Engineer: The target is bifunctional acyl-[acyl carrier protein] synthetase/2-acylglycerophosphoethanolamine acyltransferase.

Target sequence: MLLIAKVFATIKGRVKRFAKIAGEMVSLESVEQLAAKASEGNHAVVAVNDPRRGESLVLFTTDKQLDRSMLSALAKSTGVAEIAVPKDIRFLKEIPVLGSGKTDFVSLKQLAEQENN

Starting antibody Fv, numbered sequentially along each chain: VH: EVQLQESGPSLVKPSQTLSLTCSVTGDSVTSNDWSWIRKFPGNKLEYMGYISYSGDTYYHPSLKSRISITRDTSKNQHYLQLSSVTTEDTATYYCANKYGQYWGEGTLVTVSA VL: DIVLTQSPATLSVTPGDSVSLSCRASQSVDVLLHWYQQKSHESPRLLIKYAKMRRSGIPSRFSGSGSGTDFTLSINSVETEDFGMYFCQQLFQNISTFGGGTKLEIK

This is the structural model for those sequences.
Amino acid sequence: MLLIAKVFATIKGRVKRFAKIAGEMVSLESVEQLAAKASEGNHAVVAVNDPRRGESLVLFTTDKQLDRSMLSALAKSTGVAEIAVPKDIRFLKEIPVLGSGKTDFVSLKQLAEQENN
Amino acid sequence: EVQLQESGPSLVKPSQTLSLTCSVTGDSVTSNDWSWIRKFPGNKLEYMGYISYSGDTYYHPSLKSRISITRDTSKNQHYLQLSSVTTEDTATYYCANKYGQYWGEGTLVTVSA
Amino acid sequence: DIVLTQSPATLSVTPGDSVSLSCRASQSVDVLLHWYQQKSHESPRLLIKYAKMRRSGIPSRFSGSGSGTDFTLSINSVETEDFGMYFCQQLFQNISTFGGGTKLEIK
């Protein structure tokens, strides 16, 4: 019980790095790489539930100038599907990290689920 | 800070192969798309090609038969080879990332008998 | 190849003047256009990304606009360090192209 609960807590403490959007599987890391091609800032992408599409993307960025038109144009030119272009782009002064220095996707997913209404 | 530095010969004879090295510091050679650009006398810039982060290569059609871009991940370097050079290949050669954020200082290569 | 036509070829101005440099593409490049400054014996310096995004550290007197085929680099109140060559580059294709350049020189 305790070992199984610890394994489940570890799995639940990790955000999956794929989203299913309108029936298509999208790598969240590939969306972060698209953002990195547009901007020298730091970027992190999470998926949130979407009643119409299953899931949708939220991009967090430290670059206030990054907008969807840049990402959409870059996606088109590099063969990335439009469904992989985040509609929801949010500014953060810095991307939260864990004690290890890795991106804190759990905190970002919690933040992404806030204020959607 | 990402820094790029070109190295190689400044003089190459016609029909030889021009070989240049780009040394990358501050980033991994597998973390970006790396380009070669040259500037001819008269300020004309030509994009020669690039090697992607995954190792795929893309070349300007006019150079496709003569150009090779490769990398060495252990040395954190990428390379340009241009075969069968003529005096029309005399130019300043730059390495850069594909998105234009980082450029080397450039190296003048003269092709002359 | 997508041809980028820059005009004028040379622009002579006095420091303090405001200027606009044109780059026109032979077909749409969407917003995938960069602007560079290059001074003699220096590497190109990226000023504006994706038509309008000013790179960090570039003075606010530089701005870019346009999409599709018609693009403008504007310099509000030219300073003496701004003289040099300006190039546009399209990134719409995997193998990009550059414009022929505009020389900004002191009058």
């Amino acid at each position: 019980m305790l070992l199984i609960a610890k394994v489940f807590a570890t799995i639940k403490g990790r955000v999956k790095r794929f989203a299913k959007i309108a029936g298509e599987m999208v790598s969240l890391e590939s969306v972060e790489q698209l953002a990195a091609k547009a901007s020298e800032g730091n970027h992190a992408v999470v998926a949130v539930n979407d009643p119409r599409r299953g899931e949708s993307l939220v991009l967090f960025t430290t670059d206030k100038q990054l907008d969807r038109s840049m990402l959409s144009a870059l996606a088109k030119s590099t063969g990335v599907a439009e469904i992989a272009v985040p509609k929801d782009i949010r500014f953060l002064k810095e991307i939260p990290v864990l004690g290890s220095g890795k991106t804190d996707f759990v905190s970002l997913k919690q933040l992404a689920e806030q204020e959607n209404n | 800070e990402v820094q790029l530095q070109e190295s190689g010969p400044s003089l190459v004879k016609p029909s030889q192969t021009l070989s240049l090295t780009c040394s990358v510091t501050g980033d991994s050679v597998t973390s970006n798309d790396w380009s070669w650009i040259r500037k001819f006398p008269g300020n004309k810039l030509e994009y020669m090609g690039y090697i992607s982060y995954s190792g795929d290569t893309y070349y300007h059609p006019s150079l496709k038969s003569r150009i090779s871009i490769t990398r060495d991940t252990s040395k954190n370097q990428h390379y340009l080879q241009l075969s069968s050079v003529t005096t029309e290949d005399t130019a300043t050669y730059y390495c850069a990332n594909k998105y234009g954020q980082y450029w080397g200082e450039g190296t003048l290569v003269t092709v002359s008998a | 190849d997508i041809v980028l036509t820059q005009s004028p070829a040379t622009l002579s101005v006095t420091p303090g003047d405001s200027v606009s440099l044109s780059c026109r593409a032979s077909q749409s490049v969407d917003v995938l256009l960069h602007w560079y400054q290059q001074k003699s014996h220096e590497s190109p310096r990226l000023l504006i990304k994706y038509a309008k995004m000013r790179r960090s550290g570039i003075p606010s007197r530089f701005s870019g606009s346009g999409s599709g085929t018609d693009f403008t680099l504007s310099i509000n109140s030219v300073e003496t360090e701004d003289f040099g060559m300006y190039f546009c580059q399209q990134l719409f294709q995997n193998i990009s192209t550059f414009g022929g350049g505009t020389k900004l020189e002191i009058k």

All structures and outcomes here are computed rather than measured.

The first mutant combines heavy-chain Q101H with light-chain V31Q/L32V. Gln101 rests against target Glu40, Leu32 covers target Ala73 and Leu74, and Val31 grazes that same helix. What happens?

Analyst: A large predicted loss. No reliable bound structure emerges, so the contacts cannot show which mutation is responsible.

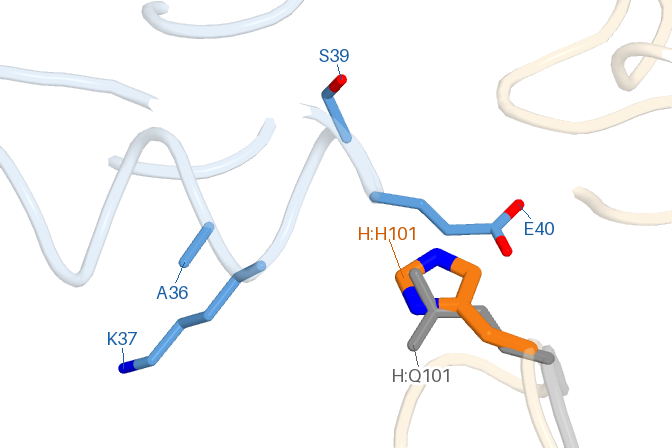
Heavy-chain Q101H near target Lys37 and Glu40, with the old side chain gray, the new one orange and target residues blue. Throughout, dashed lines are the polar contacts of just the one model drawn; the discussion ignores those that don't recur across predictions.

Engineer: What about heavy-chain Y99F with light-chain L91N? Tyr99 leans on target Lys37, and Leu91 brushes target Ser77.

Analyst: Predicted affinity is much lower, and the antibody's placement is uncertain. Either the missing hydroxyl or the swap of leucine for a polar amide could be the cause.

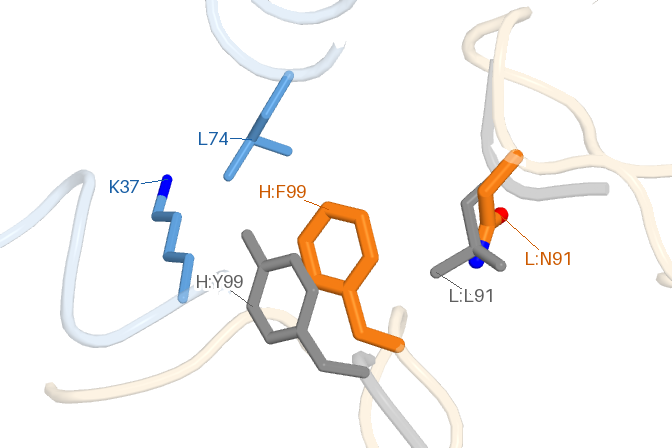
Heavy-chain Y99F and light-chain L91N with target Lys37 and Leu74.

Engineer: Next is heavy-chain Y53K with light-chain D30S/K49T. Tyr53 has no steady contact, Asp30 meets target Ala73, and framework Lys49 skims target Ala38, Ser39 and Glu40.

Analyst: This is predicted to weaken binding sharply. Without a dependable complex, the reason stays open.

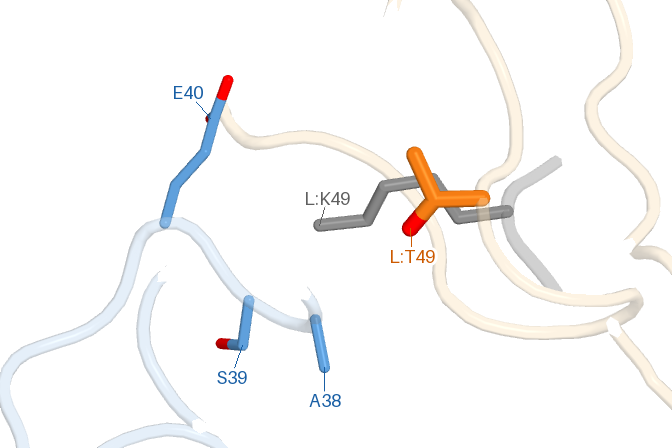
Light-chain K49T beside target Ala38, Ser39 and Glu40.

Engineer: And heavy-chain Q101N with light-chain R55L? Both original residues contact target Glu40, Arg55 through a salt bridge.

Analyst: Another large predicted loss, with no settled binding mode. Leucine cannot pair with a carboxylate, though shortening the glutamine may also matter.

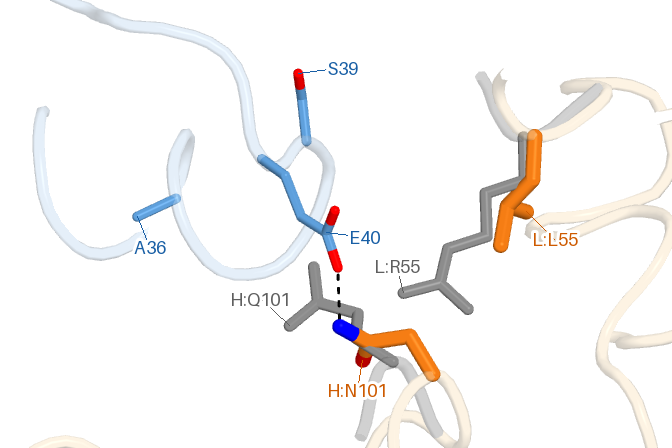
Heavy-chain Q101N and light-chain R55L near target Ser39 and Glu40.

Engineer: What does light-chain R55M do alone, at that same bridge to target Glu40?

Analyst: Predicted affinity again falls steeply, and no convincing complex forms. Methionine is long but neutral, which suggests this target loop needs arginine's charge and hydrogen bonding.

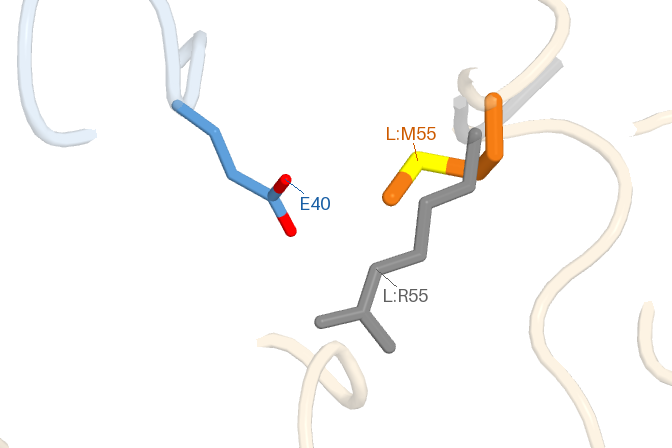
Light-chain R55M beside target Glu40.

Engineer: Still on the starting antibody, take light-chain M53S/F92N. Met53, in CDR-L2, lies against target Gln65, Leu66 and Met70, while Phe92 just reaches target Ser77.

Analyst: A predicted gain, and this becomes the working design. Ser53 keeps only the Gln65 contact, and Asn92 still grazes Ser77. Light-chain Lys49 gains a salt bridge to target Asp63, while light-chain Lys52 leaves Met70. A smaller residue may let the loop settle better, but neither mutation can be credited alone.

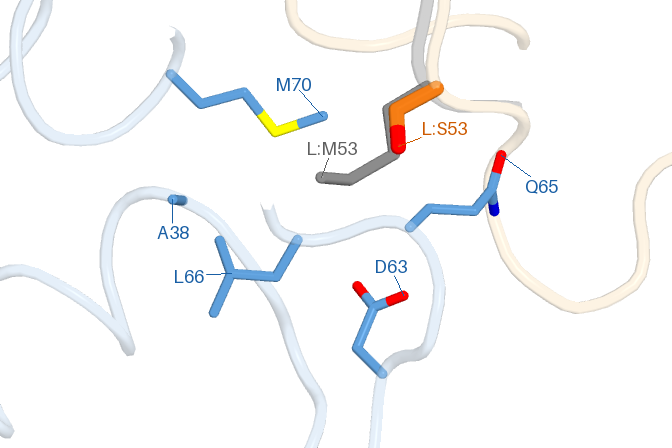
Light-chain M53S among target Asp63, Gln65, Leu66 and Met70.

Engineer: How about heavy-chain Q101F? In the working design, this CDR-H3 glutamine touches target Glu40 and hydrogen-bonds to the backbone of target Ala36.

Analyst: It is predicted to strengthen binding and is carried forward. Phe101 gives up the hydrogen bond but spreads across target Lys37, Ser39 and Glu40. Light-chain Lys49 adds a hydrogen bond to Ser39, and light-chain Tyr50 picks up target Leu74. The flat, nonpolar ring probably fits well where the target's helix turns into a loop.

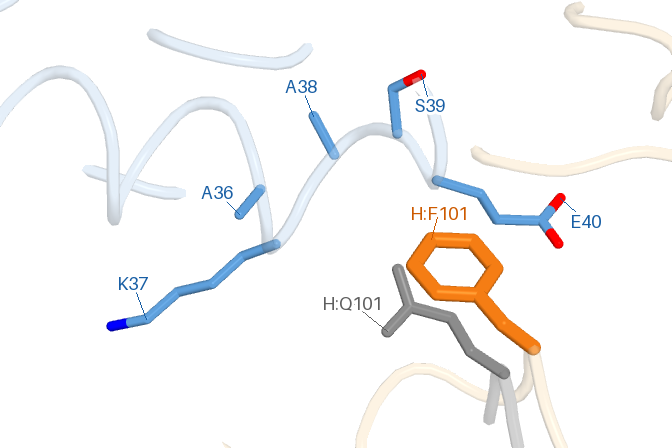
Heavy-chain Q101F alongside target Ala36 through Glu40.

Engineer: Now light-chain D30L/L32P, in CDR-L1. Both original residues sit on target Ala73, and Leu32 also on target Leu74.

Analyst: Predicted affinity is far lower. Pro32 has no steady contact, Leu30 only brushes target Ser77, and the antibody shifts. New heavy-chain contacts appear, but light-chain Lys49 loses target Ser39 and Asp63. Proline may distort the loop, although its effect is not isolated.

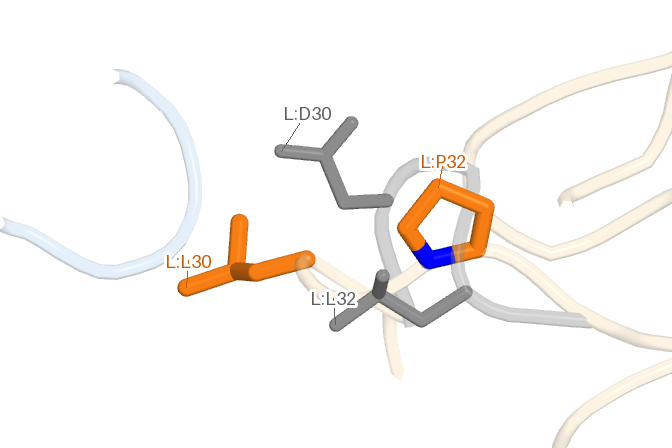
Light-chain D30L/L32P, with the old antibody laid onto the new pose and no target residue close enough to draw.

Engineer: Consider heavy-chain F101W with light-chain Y50E. Phe101 covers target Lys37, Ser39 and Glu40. Tyr50 hydrogen-bonds to the Lys37 backbone and nestles among target Ala38, Met70 and Leu74.

Analyst: The predicted loss is large. Trp101 still lies along the loop, but Glu50 loses both the hydrogen bond and Leu74, and light-chain Lys49 releases Ser39. A carboxylate is probably costly in this nonpolar patch.

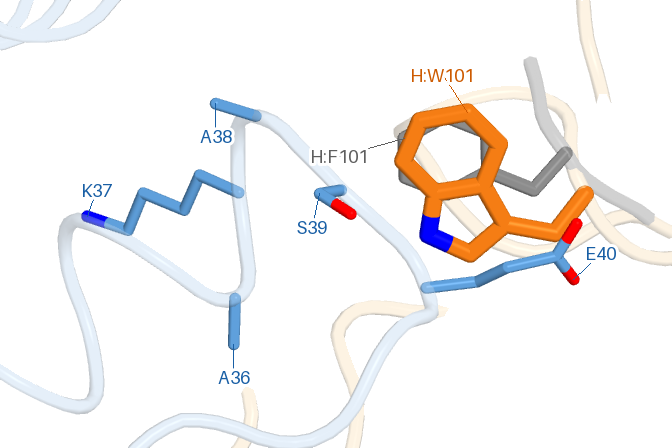
Heavy-chain F101W alongside target Ala36 through Glu40.

Engineer: What of light-chain D30L/L32M/R54L? Asp30 and Leu32 contact the helix around target Ala73, and Arg54 bonds through its backbone to target Gln65.

Analyst: Binding is predicted to weaken greatly. Met32 reaches target Leu74 and Ser77, but Leu30 disengages, Leu54 merely grazes Gln65, and light-chain Lys52 loses its salt bridge to target Asp67. The lost polar links may outweigh the new packing.

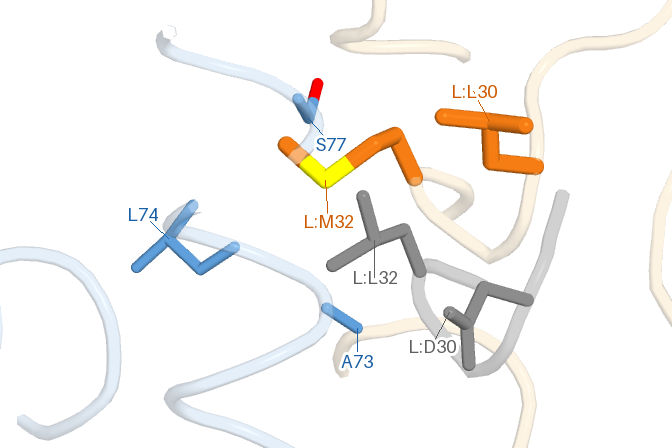
Light-chain D30L/L32M with target Ala73, Leu74 and Ser77.

Engineer: And light-chain V31I alone? Val31 lightly touches target Ser69, Met70 and Ala73.

Analyst: Predicted affinity is essentially unchanged, so valine stays. Ile31 sits more firmly on all three, but light-chain Asp30 loses Ala73, so the changes may cancel.

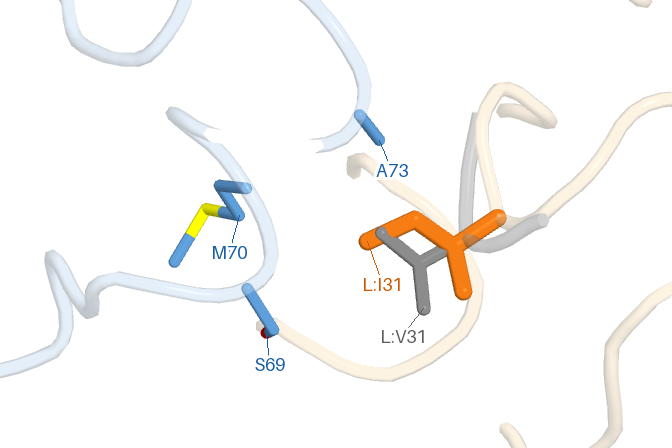
Light-chain V31I facing target Ser69, Met70 and Ala73.

Engineer: Next, heavy-chain Y99N/F101I with light-chain R55N. Both rings lie against target Lys37, and Arg55 pairs with target Glu40.

Analyst: A severe predicted loss, with no trustworthy placement. Removing two rings and a charge together probably strips away too much support.

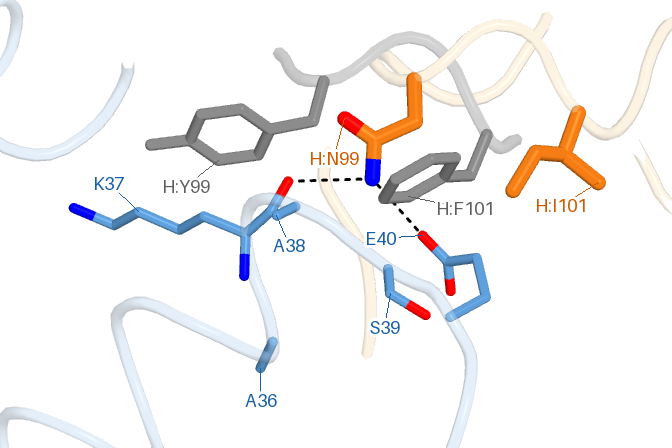
Heavy-chain Y99N/F101I near target Lys37, Ser39 and Glu40.

Engineer: Suppose heavy-chain F101H comes with light-chain R54L/R55N. Phe101 spans target Lys37, Ser39 and Glu40, while the arginines hold target Gln65 and Glu40.

Analyst: Predicted affinity drops a long way. His101 keeps only Glu40, and Asn55 has no lasting contact. Leu54 retains the backbone bond to Gln65, so the lost bridge and reduced ring packing are likelier causes.

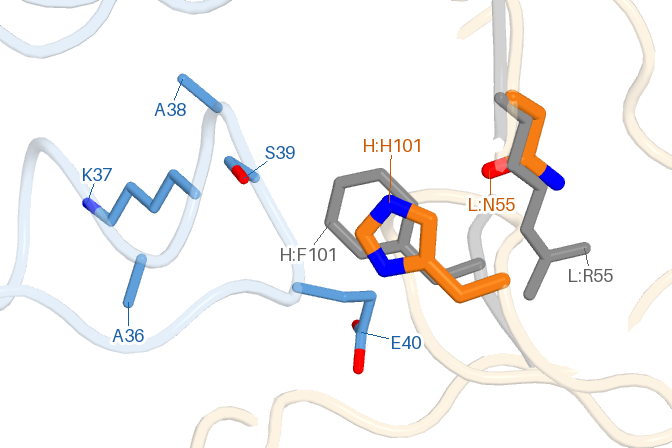
Heavy-chain F101H and light-chain R55N near target Lys37, Ser39 and Glu40.

Engineer: How does light-chain Y50N/S53I fare? Tyr50 contacts target Lys37, Ala38, Met70 and Leu74, while Ser53 sits lightly by target Gln65 and Met70.

Analyst: It is predicted to weaken binding markedly, leaving the complex unresolved. Asparagine is probably too small to span both helices, and isoleucine may add crowding.

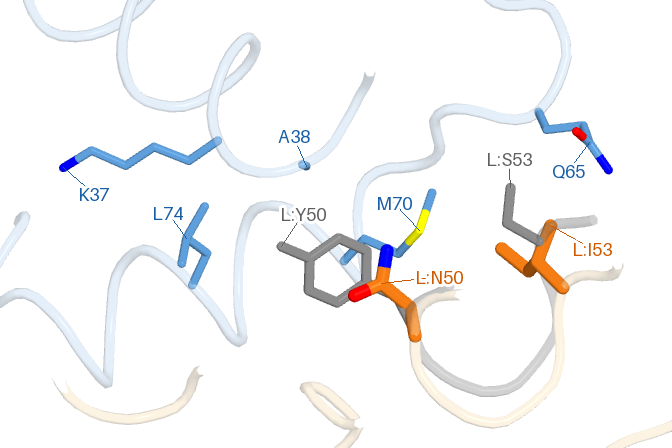
Light-chain Y50N/S53I with target Lys37, Gln65, Met70 and Leu74.

Engineer: Take heavy-chain Y53T/Y99W with light-chain K49R. Tyr53 has no stable contact, and Tyr99 rests on target Lys37. Lys49 bonds to the target's Ala38 backbone, Ser39 and Asp63.

Analyst: Predicted affinity is higher, and all three enter the working design. Trp99 reaches target Leu74 as well as Lys37. Arg49 keeps the Ala38 bond and Asp63 bridge but not Ser39, and Thr53 stays uninvolved. The larger ring or arginine's broader charged group could explain the gain.

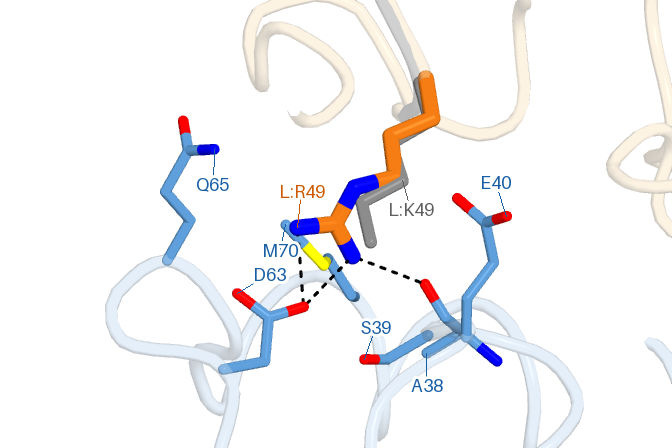
Light-chain K49R among target Ala38, Ser39 and Asp63.

Engineer: What about light-chain S53N/N92R? Ser53 touches target Gln65, and the Asn92 backbone now hydrogen-bonds to target Ser77.

Analyst: A predicted loss. Asn53 adds hydrogen bonds to target Gln65 and Asp67, but Arg92 loses the Ser77 bond, light-chain Arg49 its bond to target Ala38, and light-chain Tyr50 its packing against target Lys37. With gains elsewhere too, the contacts do not clearly explain the result.

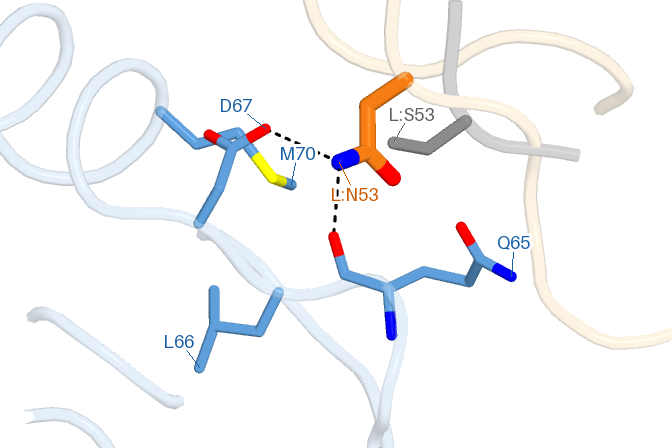
Light-chain S53N beside target Gln65, Asp67 and Met70.

Engineer: And heavy-chain W99Y with light-chain S53A? Trp99 contacts target Lys37 and Leu74, and Ser53 meets target Gln65.

Analyst: Predicted affinity is about level, so the working design stands. Tyr99 keeps only Lys37, and Ala53 still meets Gln65. Unless the effects offset each other, neither tryptophan's extra reach nor serine's hydroxyl seems essential.

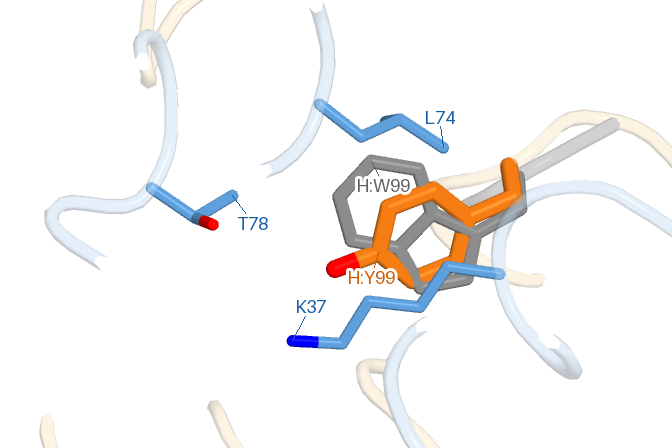
Heavy-chain W99Y with target Lys37, Leu74 and Thr78.

Engineer: Which design comes out best overall?

Analyst: The one carrying heavy-chain Y53T/Y99W/Q101F and light-chain K49R/M53S/F92N. It shows a large predicted gain over the start, with a confidently modelled interface.

Its sequence: VH: EVQLQESGPSLVKPSQTLSLTCSVTGDSVTSNDWSWIRKFPGNKLEYMGYISTSGDTYYHPSLKSRISITRDTSKNQHYLQLSSVTTEDTATYYCANKWGFYWGEGTLVTVSA VL: DIVLTQSPATLSVTPGDSVSLSCRASQSVDVLLHWYQQKSHESPRLLIRYAKSRRSGIPSRFSGSGSGTDFTLSINSVETEDFGMYFCQQLNQNISTFGGGTKLEIK

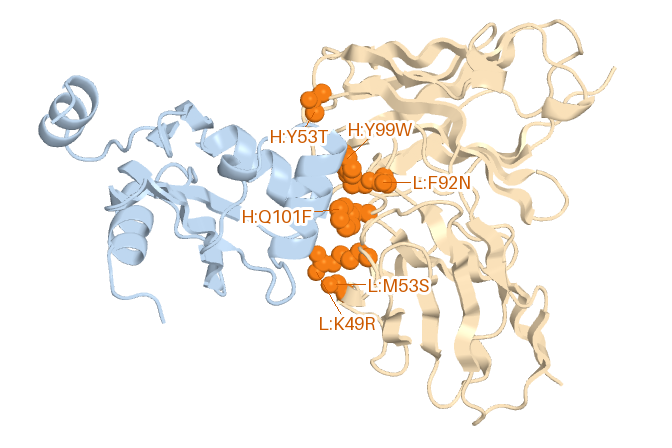
The whole final complex, with the target pale blue, the antibody pale orange and side chains that differ from the start as orange spheres.

Engineer: So what does this target want from a binder?

Analyst: The predictions favor positive charges facing its acidic loop residues: light-chain Arg55 for target Glu40, and arginine or lysine at light-chain 49 for target Asp63. They also favor aromatic rings around target Lys37: phenylalanine at heavy-chain 101, tryptophan or tyrosine at heavy-chain 99, and light-chain Tyr50 reaching across to target Met70 and Leu74. Light-chain Leu32 covers the helix at target Ala73, and a small serine or alanine suits light-chain 53.

The evidence is cleanest for light-chain Arg55 and heavy-chain Phe101, which single mutations isolate. The predictions argue against neutralizing that arginine and, less directly, against replacing the interface rings with smaller polar residues or putting proline at light-chain 32. Extra contacts bring no assured predicted gain when existing ones are lost in exchange.